# Minibinder design against 6-carboxy-5,6,7,8-tetrahydropterin synthase

The target was 6-carboxy-5,6,7,8-tetrahydropterin synthase from Bdellovibrionales.

Target sequence: MNKTTLHLAKQNFKFSSAHFLIFDEKSAEMLHGHNYQVEVDIFCSSEDAIGGKGYFVDFNVLKKIIKDQCDIWDEHILLPQAHSDMKYQESANGKNYEITFRDRFYSFPINETIWLPIQNTSVENLSWLFAKSIFEKMKSLGVEKVRVSVEETRGQKASTEVS

Starting binder sequence: GGFSLSLDLRGEGKPAAQFILDKDGYEEYIRVTAESDTPFTKQQIKNLLENLKKVVETYDAKELSEAAREEMLAELEKQLAALNQ

Folding the sequences together gives this model.
């Protein structure tokens, strides 16, 4: 059986975002930021790439899909829309989200805030959402599976596969 | 600094081929790994080398200089020529 894996690790596959983890009913981190680094492994059938007239998927297309997803999250506040303690409304002037989380209040510009359909902004959940997003764009290119690794600091890394 | 090409066609135990295009040696790379349960045939190696030429030929000029591209293509042509002997 022939296997072909494309491994992409580029310095510009990164995003800088603010977030906080929620640990339990009484504790959560204070708001802070990370420089997240992304690596992607792409799994596709190599039958045509090695044994016939096939060719590799265009790396320029793959790089753009990955970079575009990084750019969506870059310079944004990432918040867990599915957590029941996260409540929000638009401000009277329509320019901010006014957010209540337990005894905390935040007001953030709408264009700097992203609500993610997850309960917690852990690297595990971020890698999963990232992987889902890029796989939806890559599967039409013949990609069978992706593995996305997200690292928030040295040694704090999670990887998720989507197929 | 700069881009480099490495090609490794080791087959000890399980045949494998690896092509690495990296920048600055350690910080970023694009890598292709092809593996087989059986030894690669001469035709399979030829197909792989020709596909790698296509990757190098079409790689974004903003990231790969013409000098580096020509050097990488020359190395791949050398490997193809050696295969046909």
């Amino acid at each position: 059986m022939n296997k072909t894996t494309l491994h992409l690790a580029k310095q510009n596959f990164k995003f800088s975002s603010a977030h906080f983890l929620i640990f339990d009913e009484k504790s959560a981190e204070m708001l802070h930021g990370h420089n997240y680094q992304v690596e992607v492994d792409i799994f596709c059938s190599s039958e045509d790439a090695i044994g016939g007239k096939g060719y590799f998927v265009d790396f320029n297309v793959l790089k753009k899909i990955i970079k575009d997803q990084c750019d969506i999250w870059d310079e944004h506040i990432l918040l867990p829309q599915a957590h029941s303690d996260m409540k929000y409304q638009e401000s009277a002037n329509g320019k901010n989200y006014e957010i209540t989380f337990r005894d905390r209040f935040y007001s953030f510009p709408i264009n700097e805030t992203i609500w993610l359909p997850i309960q917690n902004t852990s690297v595990e959940n971020l890698s999963w959402l990232f992987a889902k997003s890029i796989f939806e764009k890559m599967k039409s290119l013949g990609v069978e599976k992706v593995r996305v690794s997200v690292e928030e600091t040295r040694g704090q890394k999670a990887s998720t596969e989507v197929s | 600094g700069g881009f480099s090409l490495s090609l490794d066609l080791r087959g000890e135990g399980k045949p494998a081929a690896q092509f690495i295009l990296d920048k600055d040696g350690y910080e970023e790379y694009i890598r292709v790994t092809a593996e087989s349960d059986t030894p690669f045939t001469k035709q399979q190696i030829k197909n792989l080398l020709e596909n790698l030429k296509k990757v190098v030929e079409t790689y974004d000029a903003k990231e790969l200089s013409e000098a580096a591209r020509e050097e990488m293509l020359a190395e791949l042509e050398k490997q193809l020529a050696a295969l046909n002997q």

All structures and binding effects reported here were predicted, and none came from measurements.

Trial 1. With L48->F and L52->I in the binder's first helix, the modelled complex seemed more tightly bound than the starting one. Both leucines had rested against target F56. Afterwards F48 only grazed target I50, I52 had no lasting contact, and binder T33 lost its hydrogen bond to target H7. These losses did not explain the gain, and neither mutation could be credited alone. The double mutant became the running best.

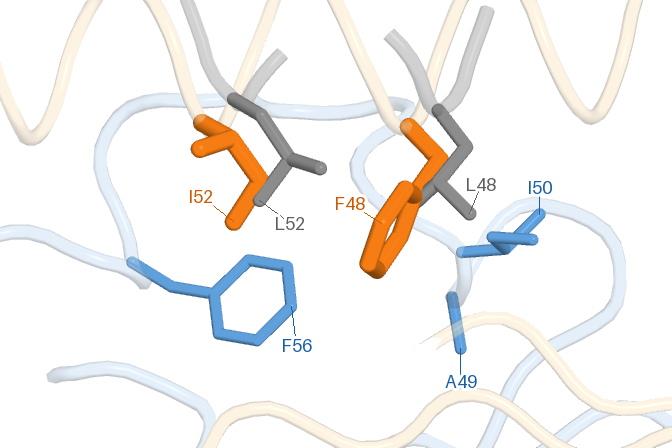
L48->F and L52->I near target A49, I50 and F56, with old side chains in gray, new ones in orange and target residues in blue. These views use one predicted model apiece and draw its polar contacts as dashes; some don't hold up in repeat predictions, and the text doesn't count them.

Trial 2. When Y26->F and Q44->M were put into the binder, predicted affinity for the target fell sharply. Y26, on the third strand, had made no regular contact, while Q44, in the first helix, had lain against target I50. Both mutations removed polar groups, but the mutant could not be placed reliably on the target, so the cause stayed unclear. Both were dropped.

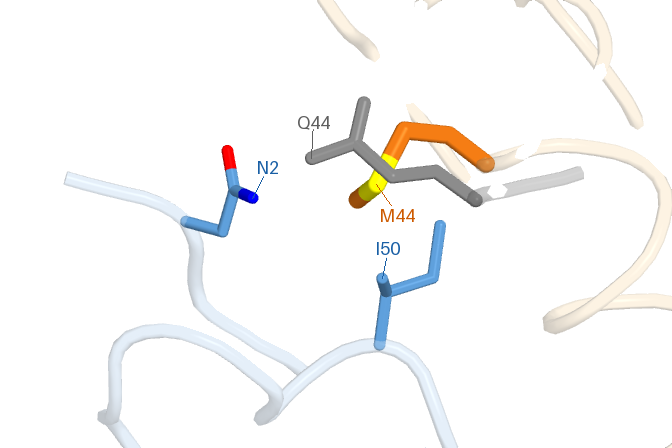
Q44->M near target N2 and I50, with the variant laid onto the earlier design's pose.

Trial 3. The F48->I mutant was expected to bind much less avidly than the running best. F48 had only brushed target I50, yet with isoleucine there no dependable binding arrangement emerged. Leucine and phenylalanine had both been accommodated, so isoleucine's branching next to the backbone may have disturbed the helix or its packing. F48 stayed.

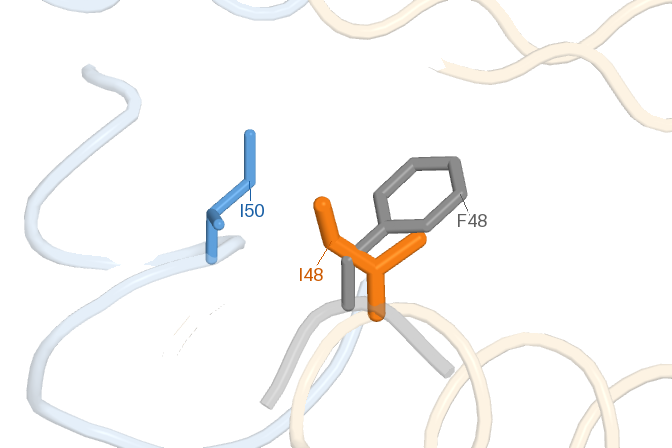
F48->I beside target I50.

Trial 4. Applied to this binder, E27->S and T58->V were predicted to benefit binding. On the third strand, E27 had formed a backbone hydrogen bond with target Q11, whereas S27 held no consistent contact. In the first helix, V58 kept threonine's backbone hydrogen bond to target N60. Binder A34 also lost its packing against target I50. The contacts offered no clear reason for the improvement. Both mutations entered the running best.

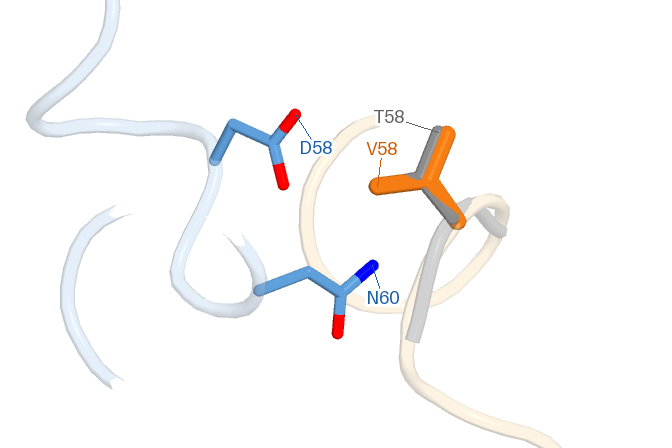
T58->V beside target D58 and N60.

Trial 5. When E28->S and Y29->M were applied to the binder's third strand, modelled binding weakened. E28 had lain along target K10 and Q11, but the shorter serine scarcely reached target A9. M29 kept the backbone hydrogen bond to target A9 while trading tyrosine's side-chain contacts with target H7 and A9 for one with K10. Losing the acid beside a lysine, the aromatic ring beside a histidine, or both could have been responsible. Neither mutation was kept.

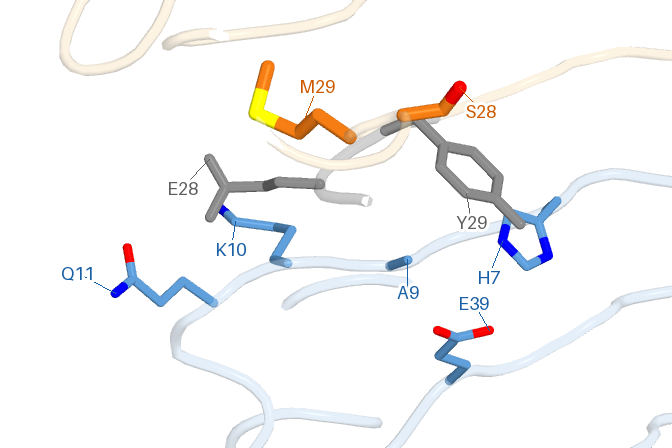
Y29->M and E28->S with target H7, A9, K10 and Q11.

Trial 6. Once D37->Y and Y59->L were introduced into binder loops, predicted binding became far weaker. D37 had been at the fringe of the interface near target M1, while binder Y59 had leaned against target F59 and K63. Leucine may have covered that phenylalanine and the lysine's hydrocarbon stem less well than a broad ring. The mutant's placement was too uncertain to confirm this or exclude an effect of Y37. The running best was unchanged.

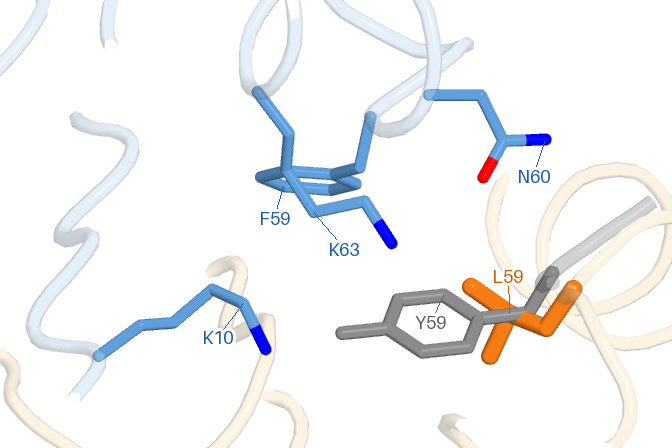
Y59->L near target K10, F59, N60 and K63, with the variant laid onto the earlier design's pose.

Trial 7. With A34->K, the modelled complex seemed much more tightly bound. Alanine, at the end of the binder's third strand, had only skimmed target K3, T4 and I50. Lysine reached target E47, lying against it and forming a salt bridge. The binder also shifted: its S27 gained a backbone hydrogen bond to target Q11, its E28 a salt bridge to target K63, and its E35 contact with target K3. Binder V32 left target L6 and F59, and the ring of binder Y29 left target A9. The new charge pair probably favored a better seating of the whole binder. K34 joined the running best.

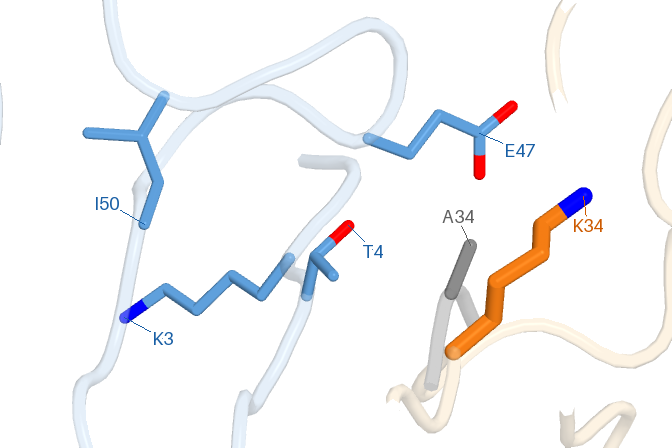
A34->K among target K3, T4, E47 and I50.

Trial 8. When I30->M and N51->M were put into the binder, predicted affinity dropped steeply. M30, in the third strand, touched target L8 and F59 as isoleucine had. N51, in the first helix, had hydrogen-bonded to the backbone of target F56, V57 and F59. M51 lay against target Y55, V57, D58 and F59 but made none of those bonds. Covering backbone polar groups without giving them a partner is usually costly and may have been so here. The pair was discarded.

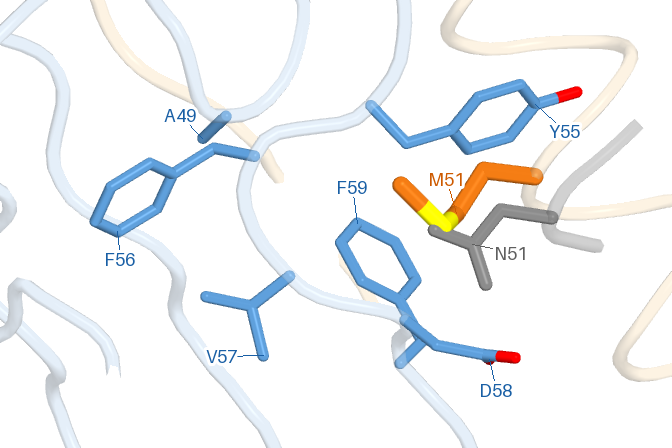
N51->M beside target Y55, F56, V57, D58 and F59.

Trial 9. The I30->M single mutant was expected to bind less avidly than the running best. Methionine again met target L8 and F59, while binder Y29 lost contact with target H7 and binder T33 gained a hydrogen bond to it. Isoleucine is more rigid and favors strands, so it may have fitted this hydrophobic patch better. The loss was smaller than in trial 8, suggesting that N51->M had added a penalty there. I30 was retained.

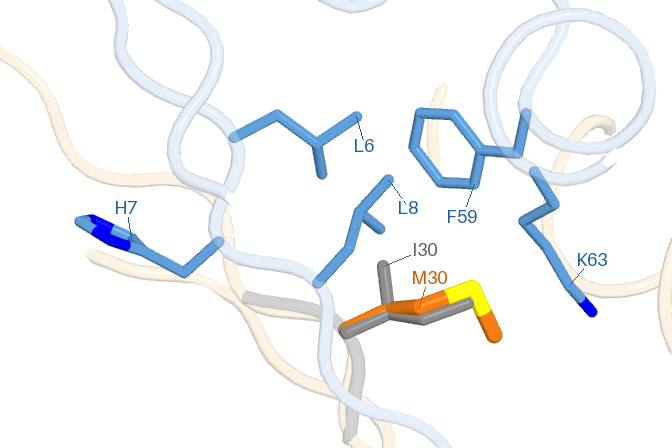
I30->M with target L6, H7, L8, F59 and K63.

Trial 10. Applied to this binder, V58->T was predicted to be about neutral. Valine and threonine are similar in shape, and each made only glancing contact with target N60. This reversal hinted that E27->S had mattered more in trial 4, although the binder had shifted since then. The running best kept V58.

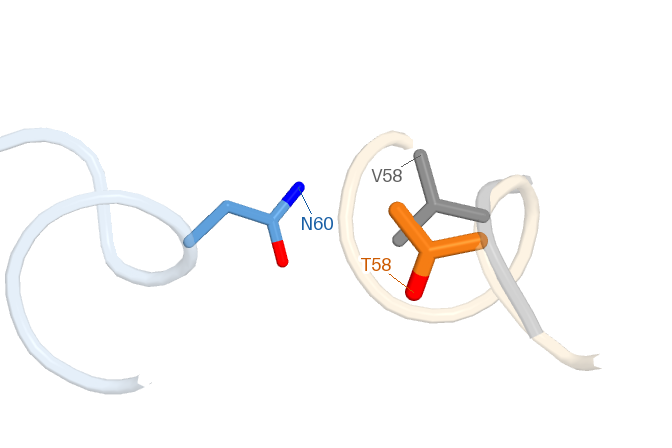
V58->T next to target N60.

Trial 11. When Q44->R and N51->Q were applied to the binder's first helix, modelled binding weakened greatly. Q44 had hydrogen-bonded to the backbone of target E47, and N51 to that of target F56, V57 and F59. The mutant docked differently, with R44 against target L21 and salt-bridged to target E124, and Q51 hydrogen-bonded to target N125. Glutamine kept asparagine's amide, but its extra length may have spoiled the original geometry. R44 could equally have driven the move. Neither was carried forward.

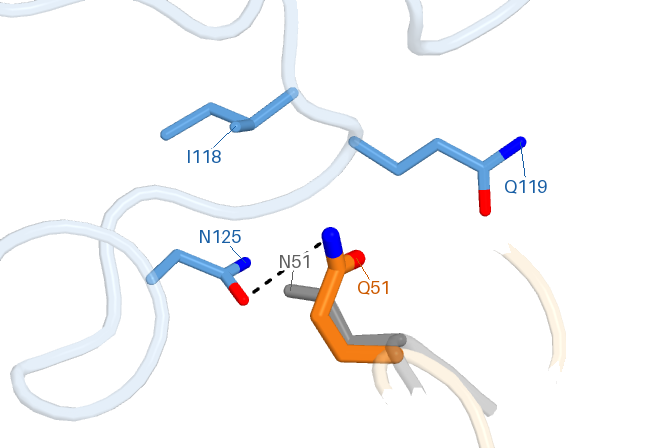
N51->Q near target I118, Q119 and N125, with the old binder laid onto the new pose.

Trial 12. Once K34->Y and N47->H were introduced into the binder, predicted binding became much weaker. Y34 gave up the salt bridge to target E47, instead hydrogen-bonding to target N2 and touching target G51. In the first helix, H47 met target G51, whereas asparagine had rested on target Y55. The binder shifted, losing the salt bridge from its E28 to target K63, the contact of its F48 with target F59, and the hydrogen bond from its N51 to target V57. Removing the lysine plausibly undid the seating gained in trial 7, though H47 may have contributed. Both mutations were dropped.

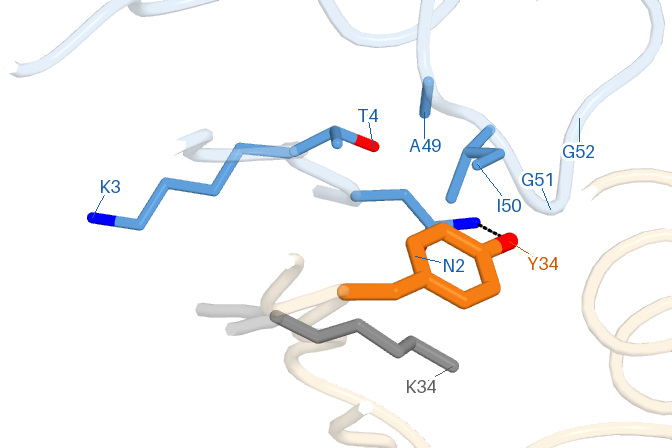
K34->Y with target N2, K3, T4, I50 and G51.

Trial 13. With Y29->L and K34->V, the modelled complex seemed more loosely bound. L29 preserved tyrosine's contact with target H7 and its backbone hydrogen bond to target A9. V34 nestled against target T4 and I50 but could not form a salt bridge with target E47. The binder shifted again: its V32 regained target L6 and F59, while its F48 lost target F59 and its N51 lost the bond to target V57. Added hydrophobic contact apparently did not replace the charge pair, although the effect of L29 was not isolated. The running best stood.

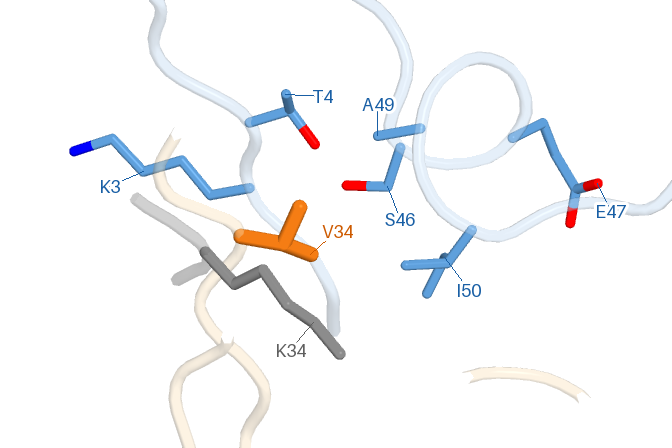
K34->V with target T4, E47 and I50.

Trial 14. When E12->G and V58->T were put into the binder, predicted affinity held roughly steady. Loop position 12 had no persistent target contact as either glutamate or glycine, and T58 skimmed target N60 as valine had. Neither side chain appeared to contribute much, and the mutations were not adopted.

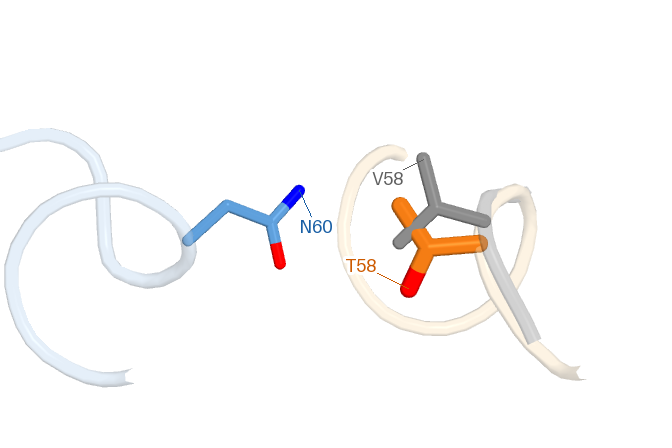
V58->T beside target N60.

Trial 15. The I30->Q mutant was expected to bind far less avidly than the running best. Isoleucine had sat against target L8 and F59, and with glutamine no trustworthy complex was obtained. A polar amide was probably a poor match for these nonpolar side chains. Together with the milder loss from methionine, this suggested that position 30 needed both hydrophobicity and a suitable shape. I30 stayed.

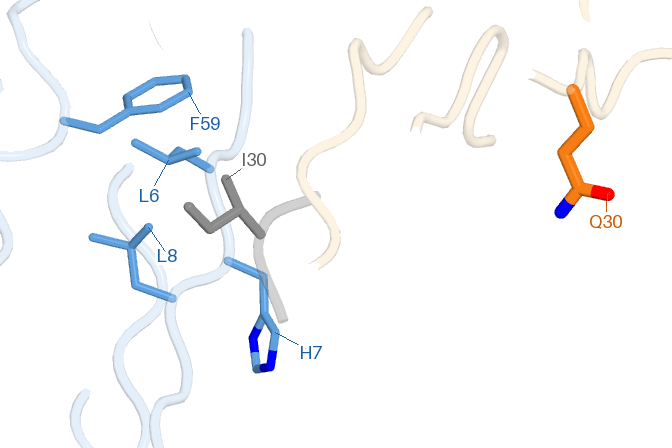
I30->Q near target L6, H7, L8 and F59, with the variant laid onto the earlier design's pose.

Trial 16. Applied to the binder's third strand, T33->E was predicted to be roughly neutral. Glutamate kept the backbone hydrogen bond to target T5 and also lay against target H7 and hydrogen-bonded to it. The extra interaction may have been offset by the cost of partly desolvating a charge, or by glutamate's weaker preference for strands. T33 was kept.

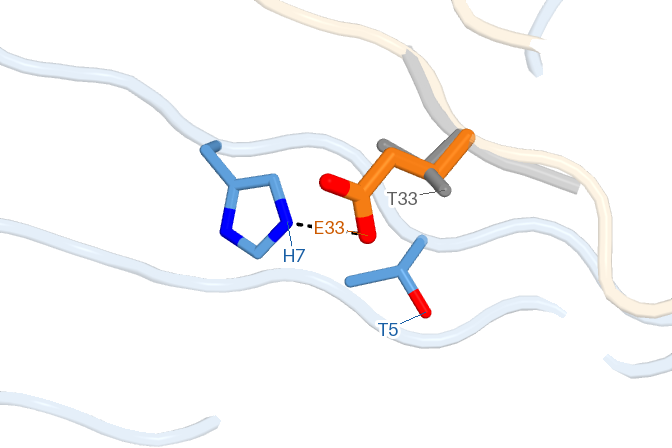
T33->E with target T5 and H7.

Trial 17. When A82->E was applied, modelled binding remained about the same. Position 82, in the binder's second helix, had no sustained target contact before or after. Binder E28 lost its salt bridge to target K10 without an evident penalty. The mutation was not kept.

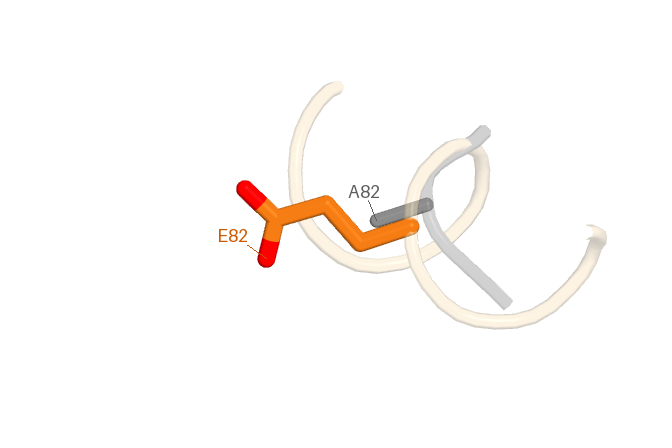
A82->E, with no target residue close enough to be drawn.

The best design overall came from trial 7 and carried E27->S, A34->K, L48->F, L52->I and T58->V. It was predicted to bind far better than the starting binder, with a confidently modelled interface.

Final binder sequence: GGFSLSLDLRGEGKPAAQFILDKDGYSEYIRVTKESDTPFTKQQIKNFLENIKKVVEVYDAKELSEAAREEMLAELEKQLAALNQ

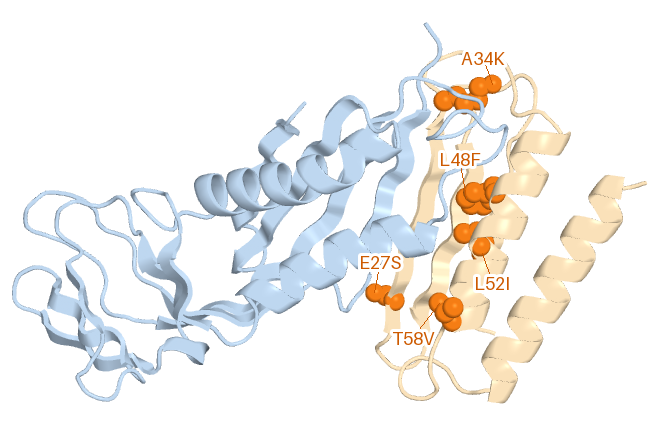
The whole final complex, with the target in pale blue, the binder in pale orange and the side chains that differ from the start as orange spheres.

The predictions favored a binder that laid a strand alongside the target's first strand, with backbone hydrogen bonds from binder S27, Y29, R31, T33 and E35 to target Q11, A9, H7, T5 and K3, respectively. They also favored hydrophobic cover for target L8, F56 and F59, supplied by binder I30, V32, F48, I52 and V55. Isoleucine suited position 30 better than methionine and far better than glutamine, while position 48 strongly preferred phenylalanine to isoleucine.

Around that core, the clearest predicted gain came from a long, positive side chain at binder position 34, where lysine paired with target E47. The favored design also set acidic binder E28 against target K10 and K63, and the short amide of binder N51 against the backbone of target F56, V57 and F59. The evidence for keeping these two residues, along with binder Q44 and Y59, was less direct because they were changed only in double mutants.

The predictions argued against an uncharged residue at binder position 34, a polar one at 30, or a longer one at 51, and additional contacts did not by themselves improve a design. The substitutions tried at binder positions 12, 33, 58 and 82 in the best design made little predicted difference.